# Mutating a nanobody against a RidA family protein

Target, a RidA family protein from Actinomycetes: MTITIETTPVDETGRLVHAEDATAQLCLAFARLESALAARGLGASAITGLLVRTCTPADPSDLADLVEEWLDGAPVPVDLVGVAHLALPGMLVELSAQVPFTHSDPDPKDRP

Starting nanobody, numbered sequentially: EVQLVESGGGLVQAGGSLRLSCVASGIIFSKDIMAWYRQPPGNERDWVATILRRRAFYADSVKGRFTVSRDNAKNTLYLQMNSLEPEDTATYYCWDITREIWGQGTLVTVSS

Structure prediction before any mutation:
């Protein structure tokens, strides 16, 4: 059984940051994903599927390089999908990560 | 207590260079996602650059002029700023995105 963690480029007050800058938004979304994984004792290697939704006019392949760097060789299936809109005006990126549910054994390698 | 302290700001002529430092105490940040942000006078904080594992990512406005690096032995994050323009005038902050800790900022003023 898996759950989905969704992260977005909003700050601690819920405001969108870095409107119009997809690279900055993706970096922030990844930082939030790292925090959410760490709260569960997990690392990126626990992700069983990663969906990146984007509505940037820029070439989506530019974001793929950032995703590859973040994964650092972890064998995670990634879908990078263009959409017409995301939840907030100016939001260009949203992450969804599938991870094991809470009754999965803790994996020491998921804790740095 | 964990702290981030920026230094190296000052007044510089357009076309000049500065190197900012961000020294961390109370943590080892070698695996953290670290970023530089800036807040121009009277404006919101803007993302400048992020170092993610082995690679740095930059806002379009600074690409080719700014370089982020990190010295793990000194627990220090650097921002080398070249070809400075008046639009780069701002208070520059380092941010440990992973731990959600901000520095106090260092002012950079670029005169024309």
């Amino acid at each position: 059984m898996t759950i989905t963690i969704e992260t977005t480029p909003v700050d601690e007050t819920g405001r969108l940051v870095h409107a119009e800058d997809a690279t900055a938004q993706l970096c922030l979304a990844f930082a939030r994903l790292e925090s959410a994984l760490a709260a569960r004792g997990l690392g990126a290697s626990a992700i069983t599927g990663l969906l990146v939704r984007t509505c940037t006019p820029a070439d989506p392949s530019d974001l793929a390089d950032l995703v590859e760097e973040w994964l650092d060789g972890a064998p995670v299936p990634v879908d990078l999908v263009g959409v017409a809109h995301l939840a907030l005006p100016g939001m260009l990126v949203e992450l969804s990560a599938q991870v094991p549910f809470t009754h999965s054994d803790p994996d020491p390698k998921d804790r740095p | 207590e964990v702290q981030l302290v920026e230094s190296g700001g000052g007044l510089v002529q357009a076309g000049g260079s500065l190197r900012l430092s961000c020294v961390a105490s109370g943590i080892i940040f070698s695996k953290d996602i670290m970023a530089w942000y800036r807040q121009p006078p009277g404006n919101e904080r803007d993302w400048v650059a992020t170092i993610l594992r082995r690679r740095a990512f930059y806002a379009d406005s600074v690409k080719g002029r700014f370089t982020v690096s990190r010295d793990n032995a000194k627990n220090t994050l650097y921002l080398q700023m070249n070809s400075l323009e008046p639009e780069d005038t701002a208070t520059y902050y380092c941010w440990d995105i992973t731990r959600e800790i901000w520095g106090q900022g260092t002012l950079v003023t670029v005169s024309s």

Nothing here is measured experimentally; all structures and binding effects are computational predictions.

## Trial 1: Glu100 to Arg

Problem: The template, our best design so far, is the starting nanobody. Would mutating its CDR3 Glu100 to Arg help or hurt the predicted interaction?

Solution: Hurt. Glu100 has no steady contact with the target, and the Arg variant cannot be placed reliably, so contacts leave this unexplained. The template stands.

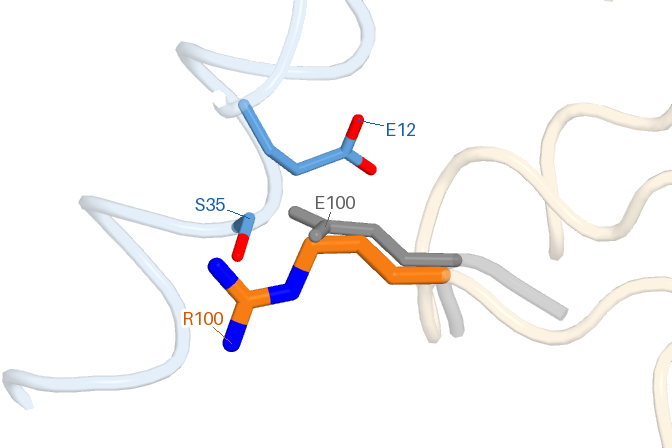
Glu100 to Arg near target Glu12 and Ser35, with the old side chain gray, the new one orange and target residues blue. In every panel, a dashed line is a polar contact in that particular model; the text follows the consensus of the predictions, so the two can differ.

## Trial 2: Arg53 to Val, Phe57 to Leu

Problem: In what direction, if any, would these CDR2 mutations move predicted binding?

Solution: Sharply downward. Arg53 forms a salt bridge with target Glu34 and hydrogen bonds to the backbone of Glu69 and Trp70, while Phe57 rests against target Thr23, Leu66 and Glu69. Val lacks the charge and reach, and Leu the flat ring. No dependable pose emerges, and either loss could be responsible.

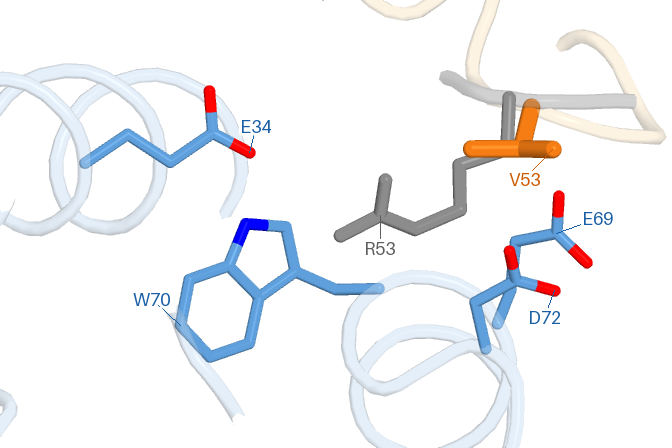
Arg53 to Val, with target Glu34, Glu69, Trp70 and Asp72.

## Trial 3: Lys31 to Thr, Glu100 to Tyr

Problem: Any predicted binding penalty from Lys31 to Thr in CDR1 with Glu100 to Tyr in CDR3?

Solution: None; it's a bonus. Neither original residue holds a steady contact, nor does Tyr100, and Thr31 only grazes target Glu34. The contacts do not explain the gain or assign the credit. Both mutations enter the template.

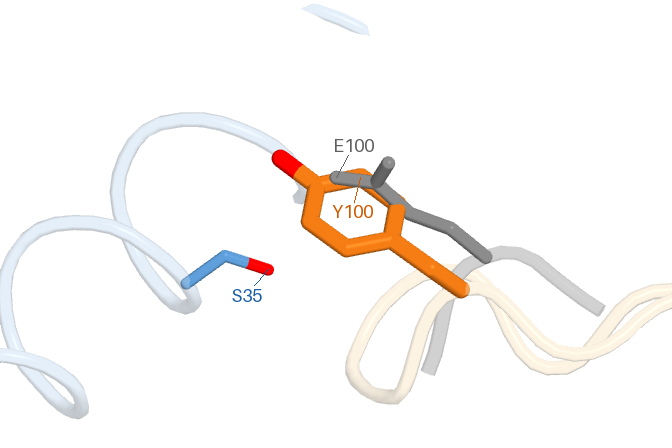
Glu100 to Tyr, with target Ser35.

## Trial 4: Phe57 to Trp, Thr98 to Arg

Problem: What's the predicted effect on binding of Phe57 to Trp in CDR2 with Thr98 to Arg in CDR3?

Solution: Negative. Trp57 keeps Phe's packing and adds a hydrogen bond to the backbone of target Asp62. Position 98 trades a backbone hydrogen bond with target Ser35 for a salt bridge with Glu34. Meanwhile, binder Arg53 loses its own bridge to Glu34 and its packing on Trp70, so the arginines may be competing for one partner.

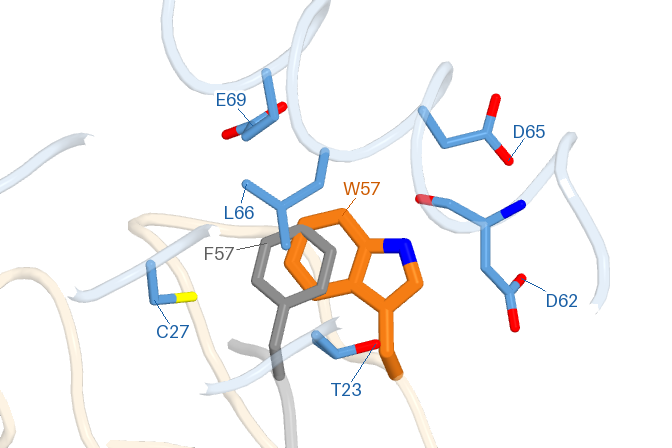
Phe57 to Trp, with target Thr23, Cys27, Asp62, Asp65, Leu66 and Glu69.

## Trial 5: Arg53 to Pro, Ile97 to Tyr

Problem: Would Arg53 to Pro in CDR2 with Ile97 to Tyr in CDR3 help or hurt the modelled interaction?

Solution: Hurt, badly. Pro cannot reproduce Arg53's salt bridge with target Glu34 and restricts the loop's backbone. Tyr may be too bulky where Ile97 meets target Ala31. The variant has no trustworthy pose, so both explanations remain guesses.

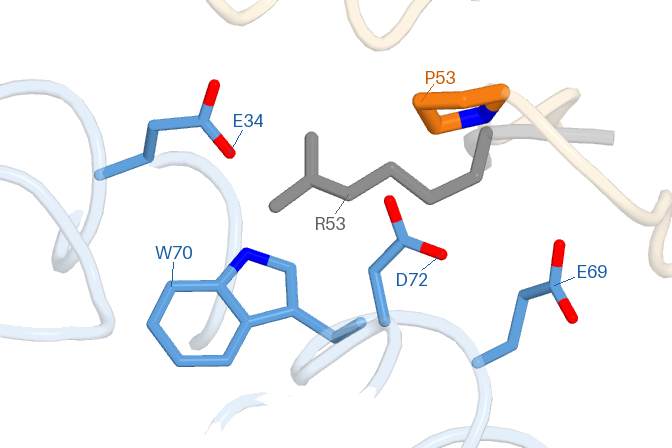
Arg53 to Pro, laid onto the earlier design's pose, with target Glu34, Glu69, Trp70 and Asp72.

## Trial 6: Ile33 to Asn

Problem: Which way, if any, would this CDR1 mutation move computed binding?

Solution: Downward. Ile33 packs against Ala31 and Glu34 on a target helix, whereas Asn merely brushes Glu34. Binder Arg53 also loses its packing on target Glu69 and Trp70. A polar amide seems a poor cover for this patch.

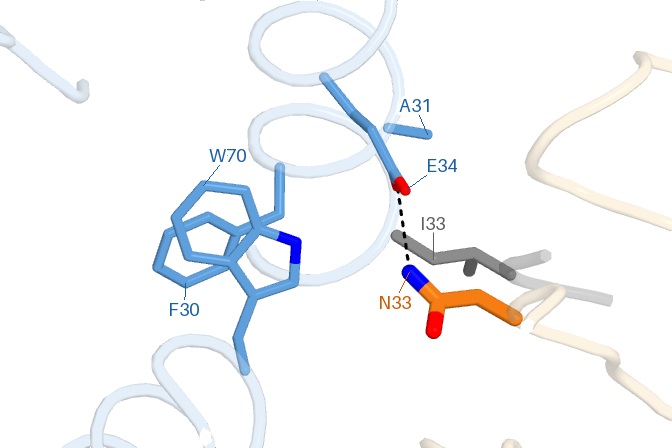
Ile33 to Asn, with target Phe30, Ala31, Glu34 and Trp70.

## Trial 7: Phe57 to Tyr

Problem: Any predicted binding penalty from this CDR2 mutation?

Solution: None to speak of, and no bonus either. Both rings lie against target Thr23 and Leu66, with Tyr exchanging Asp65 and Glu69 for Cys27. The hydroxyl finds no hydrogen bond and apparently adds little. The template keeps Phe57.

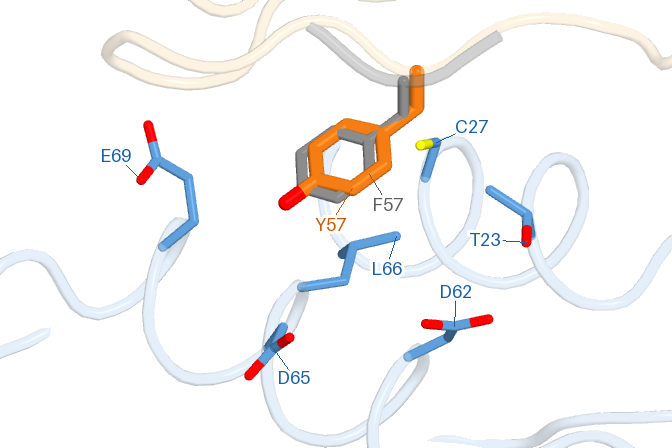
Phe57 to Tyr, with target Thr23, Cys27, Asp62, Asp65, Leu66 and Glu69.

## Trial 8: Thr50 to Tyr

Problem: What's the predicted effect of this CDR2 mutation on binding?

Solution: Positive, and strongly so. Thr50 touches only target Cys27. Tyr also packs on Ala24 and His18 and hydrogen bonds to His18, which binder Tyr37 releases. Binder Leu52 and Phe57 now reach Cys27 too. The ring probably fills space along the helix while its hydroxyl reaches the target's loop. Tyr50 joins the template.

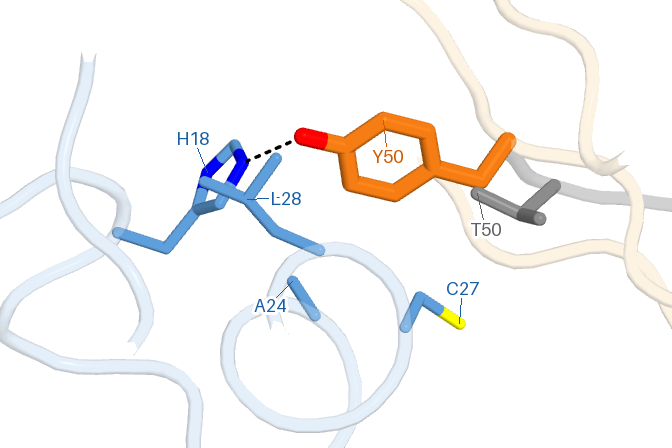
Thr50 to Tyr, with target His18, Ala24, Cys27 and Leu28.

## Trial 9: Arg55 to Lys

Problem: Would this CDR2 mutation help or hurt the predicted interaction?

Solution: Hurt. Lys keeps Arg's charge and its packing on target Glu69, even adding a backbone hydrogen bond there. Elsewhere, binder Thr98 loses a hydrogen bond to target Glu34 while Tyr37 regains one to His18. These exchanges offer no clear reason for the decline.

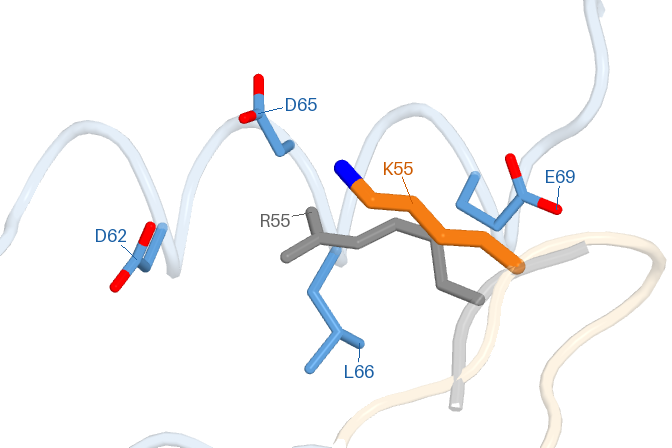
Arg55 to Lys, with target Asp62, Asp65, Leu66 and Glu69.

## Trial 10: Tyr50 to Leu

Problem: In what direction, if any, would this CDR2 mutation move modelled binding?

Solution: Far downward. Leu retains target Cys27 but gives up Tyr's contacts with His18 and Ala24, and binder Leu52 and Phe57 come off Cys27. Hydrophobicity alone seems insufficient without Tyr's length, ring or hydroxyl.

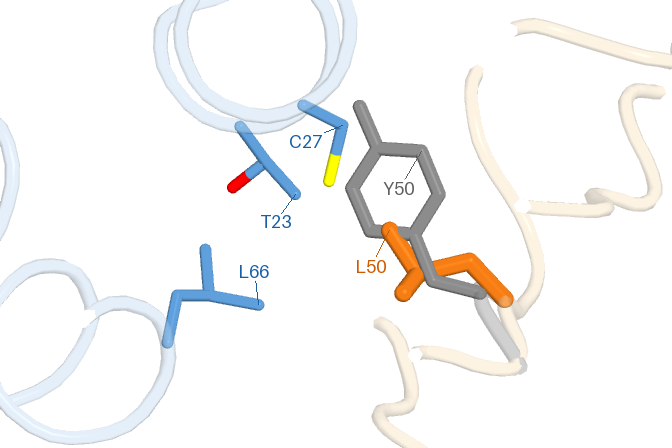
Tyr50 to Leu, with the old binder laid onto the new pose beside target Thr23, Cys27 and Leu66.

## Trial 11: Tyr50 to Thr, Tyr100 to Gly

Problem: Any computed binding penalty from Tyr50 to Thr in CDR2 with Tyr100 to Gly in CDR3?

Solution: Yes, a heavy one. Position 50 loses target His18 and Ala24, keeping only Cys27. Tyr100 hydrogen bonds to target Glu12 in this template, while Gly holds nothing. Undoing trial 8 could account for much of the drop, leaving Gly's share unknown.

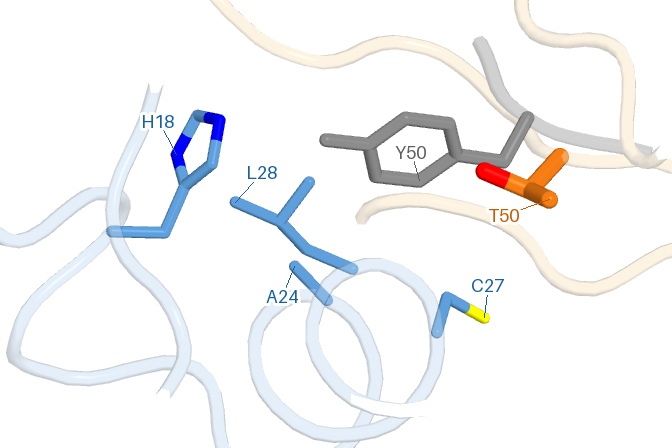
Tyr50 to Thr, with target His18, Ala24, Cys27 and Leu28.

## Trial 12: Asp32 to Arg, Ile33 to Pro

Problem: What's the predicted effect of these CDR1 mutations on binding?

Solution: Positive. Asp32 sits near the like charge of target Glu34, and Arg presumably relieves that repulsion despite making no steady contact. Pro33 keeps Ile's packing on target Ala31 and Glu34, though not Phe30, and may stiffen the loop. The pose shifts, with framework Tyr37 and Trp47 gaining hydrogen bonds to target His18 and Asp21, respectively. Either mutation could deserve the credit, and the template takes both.

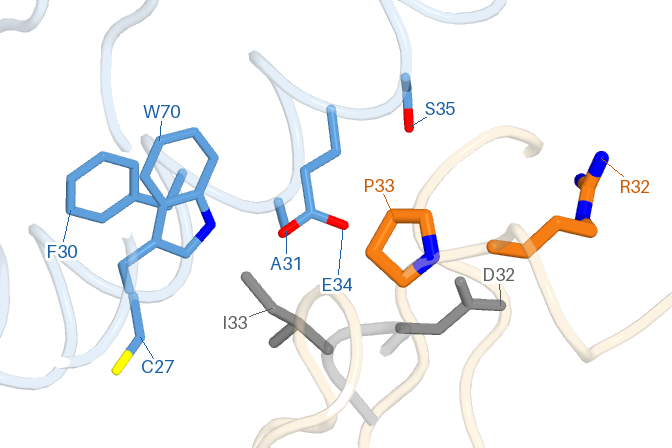
Asp32 to Arg and Ile33 to Pro, with target Cys27, Phe30, Ala31, Glu34, Ser35 and Trp70.

## Trial 13: Ile97 to Gly

Problem: Would this CDR3 mutation help or hurt the computed interaction?

Solution: Hurt, severely. Ile97 covers target Ala31, while Gly offers only a backbone hydrogen bond to Ser35. The pose moves, breaking the framework's hydrogen bonds to target His18 and Asp21. Ile's side chain likely helps seat the whole nanobody.

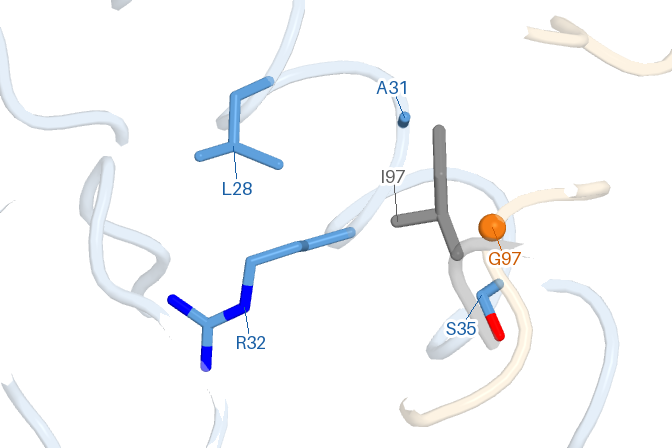
Ile97 to Gly, with target Leu28, Ala31, Arg32 and Ser35.

## Trial 14: Leu52 to Phe

Problem: Which way, if any, would this CDR2 mutation move predicted binding?

Solution: Steeply downward. Leu52 nestles among target Cys27, Ala31 and Trp70, and Phe swaps Ala31 for Phe30. Binder Pro33 loses target Glu34, Tyr50 loses Leu28, and Trp47 no longer hydrogen bonds to Asp21. The larger ring may pry neighboring contacts apart.

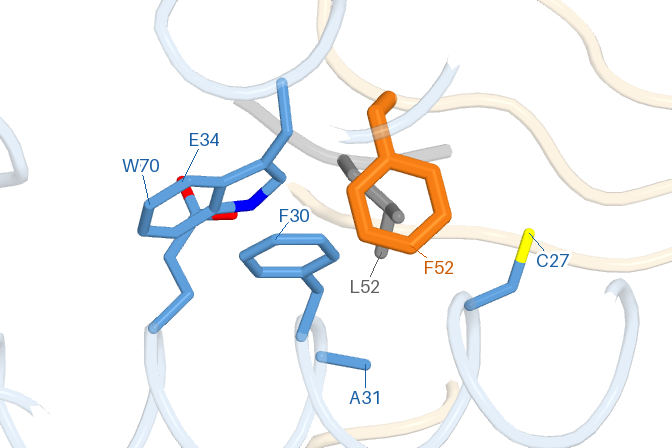
Leu52 to Phe, with target Cys27, Phe30, Ala31, Glu34 and Trp70.

## Trial 15: Arg55 to Lys, Thr98 to Tyr

Problem: Any predicted binding penalty from Arg55 to Lys in CDR2 with Thr98 to Tyr in CDR3?

Solution: Yes, a penalty. Lys preserves Arg's packing on target Glu69 and salt bridge with Asp72. Tyr98 extends to target Ala38 and Ala39 but forfeits Thr's hydrogen bond to Ser35. That bond may matter, but Lys55 fares worse by itself in trial 9, so Tyr cannot be singled out.

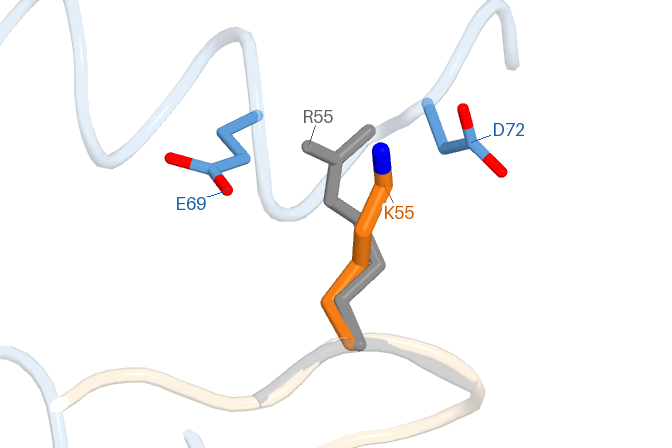
Arg55 to Lys, with target Glu69 and Asp72.

## Trial 16: Ala56 to Pro, Ile97 to Gly

Problem: What's the modelled effect on binding of Ala56 to Pro in CDR2 with Ile97 to Gly in CDR3?

Solution: Negative, by a wide margin. Neither residue at position 56 steadily touches the target. Gly97 again trades target Ala31 for Ser35, and the framework's bonds to His18 and Asp21 break despite new salt bridges elsewhere. Trial 13 suggests that Gly alone suffices for such a drop.

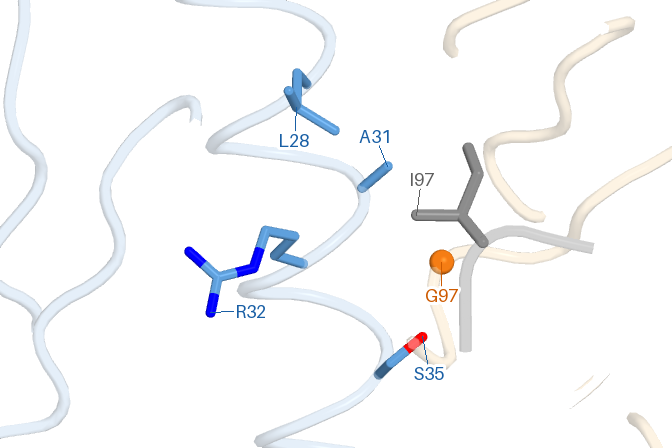
Ile97 to Gly, with target Leu28, Ala31, Arg32 and Ser35.

## Trial 17: Pro33 to Leu, Tyr100 to Glu

Problem: Would Pro33 to Leu in CDR1 with Tyr100 to Glu in CDR3 help or hurt the predicted interaction?

Solution: Hurt, greatly. Leu33 keeps target Ala31 but exchanges Glu34 for Cys27. Tyr100 packs on target Asp11 and Glu12 and hydrogen bonds to the target's Arg32; Glu does none of this, perhaps repelled by that acidic loop. The pose shifts and the framework's bonds to target His18 and Asp21 go. Either mutation may be responsible.

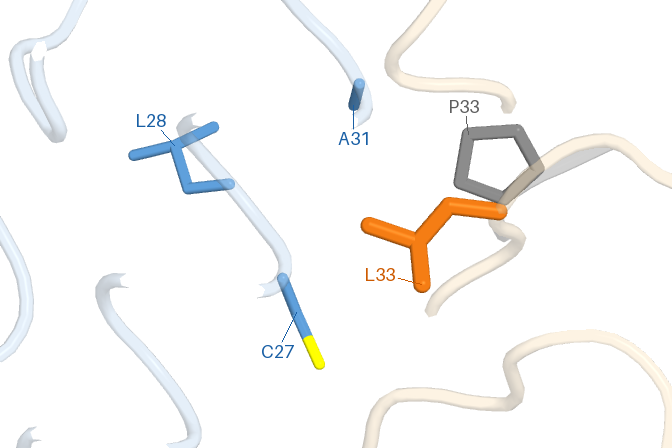
Pro33 to Leu, with the old binder laid onto the new pose beside target Cys27, Leu28 and Ala31.

## Trial 18: Tyr50 to Phe, Phe57 to Lys

Problem: In what direction, if any, would these CDR2 mutations move computed binding?

Solution: Sharply downward. Phe50 lacks the hydroxyl for bonding to target His18. Lys57 puts a charge where a ring packs on target Cys27, Leu66, Glu69 and Trp70. Both are plausible causes, but no credible pose is found.

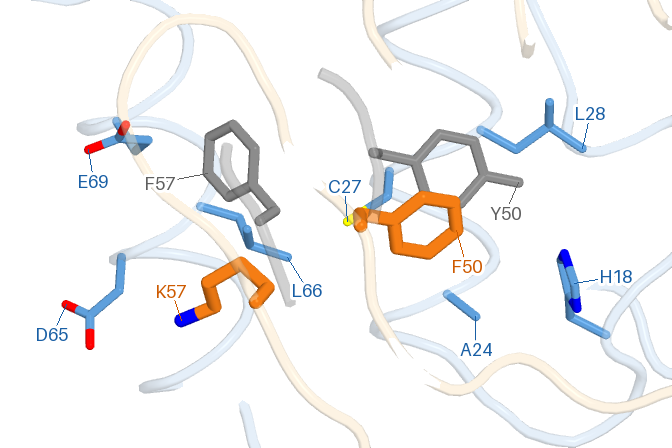
Tyr50 to Phe and Phe57 to Lys, with target His18, Ala24, Cys27, Leu28, Asp65, Leu66 and Glu69.

## What this target wants

The best design is the template from trial 12, carrying Thr31, Arg32, Pro33, Tyr50 and Tyr100. It has a confidently modelled interface and is predicted to bind far better than the starting nanobody.

Final sequence: EVQLVESGGGLVQAGGSLRLSCVASGIIFSTRPMAWYRQPPGNERDWVAYILRRRAFYADSVKGRFTVSRDNAKNTLYLQMNSLEPEDTATYYCWDITRYIWGQGTLVTVSS

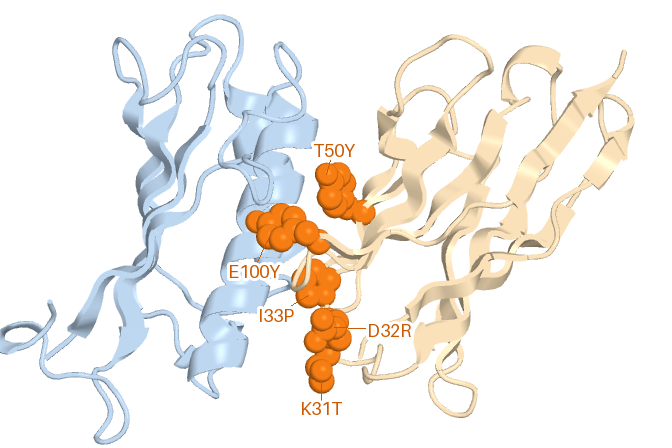
The final complex, with the target pale blue, the binder pale orange and side chains that differ from the start as orange spheres.

The predictions favor closely fitted nonpolar side chains over the target's helices. Binder Leu52 and Ile97 meet target Ala31, as does Pro33, while Trp95, never varied, covers Leu28. Position 57 suits Phe, or Tyr in the one setting tried, against Cys27 and Leu66. The clearest single gain is Tyr50, which links the Cys27 helix to the His18 loop.

Around this core, the models favor polar partners: framework Tyr37 and Trp47 for target His18 and Asp21, Arg53 and Arg55 along Glu34 and the stretch from Glu69 to Asp72, Thr98 for Ser35, and Tyr100 beside Asp11 and Glu12. The evidence for Arg53, Thr98, Tyr100 and the new CDR1 residues comes from paired mutations and is less certain.

The predictions argue against shortening Tyr50, enlarging Leu52, stripping Ile97 to Gly, or placing Asn at 33, Lys at 55 or Arg at 100, and more tentatively against an acid at 32 near target Glu34. They give little reward for a new contact that costs established ones nearby.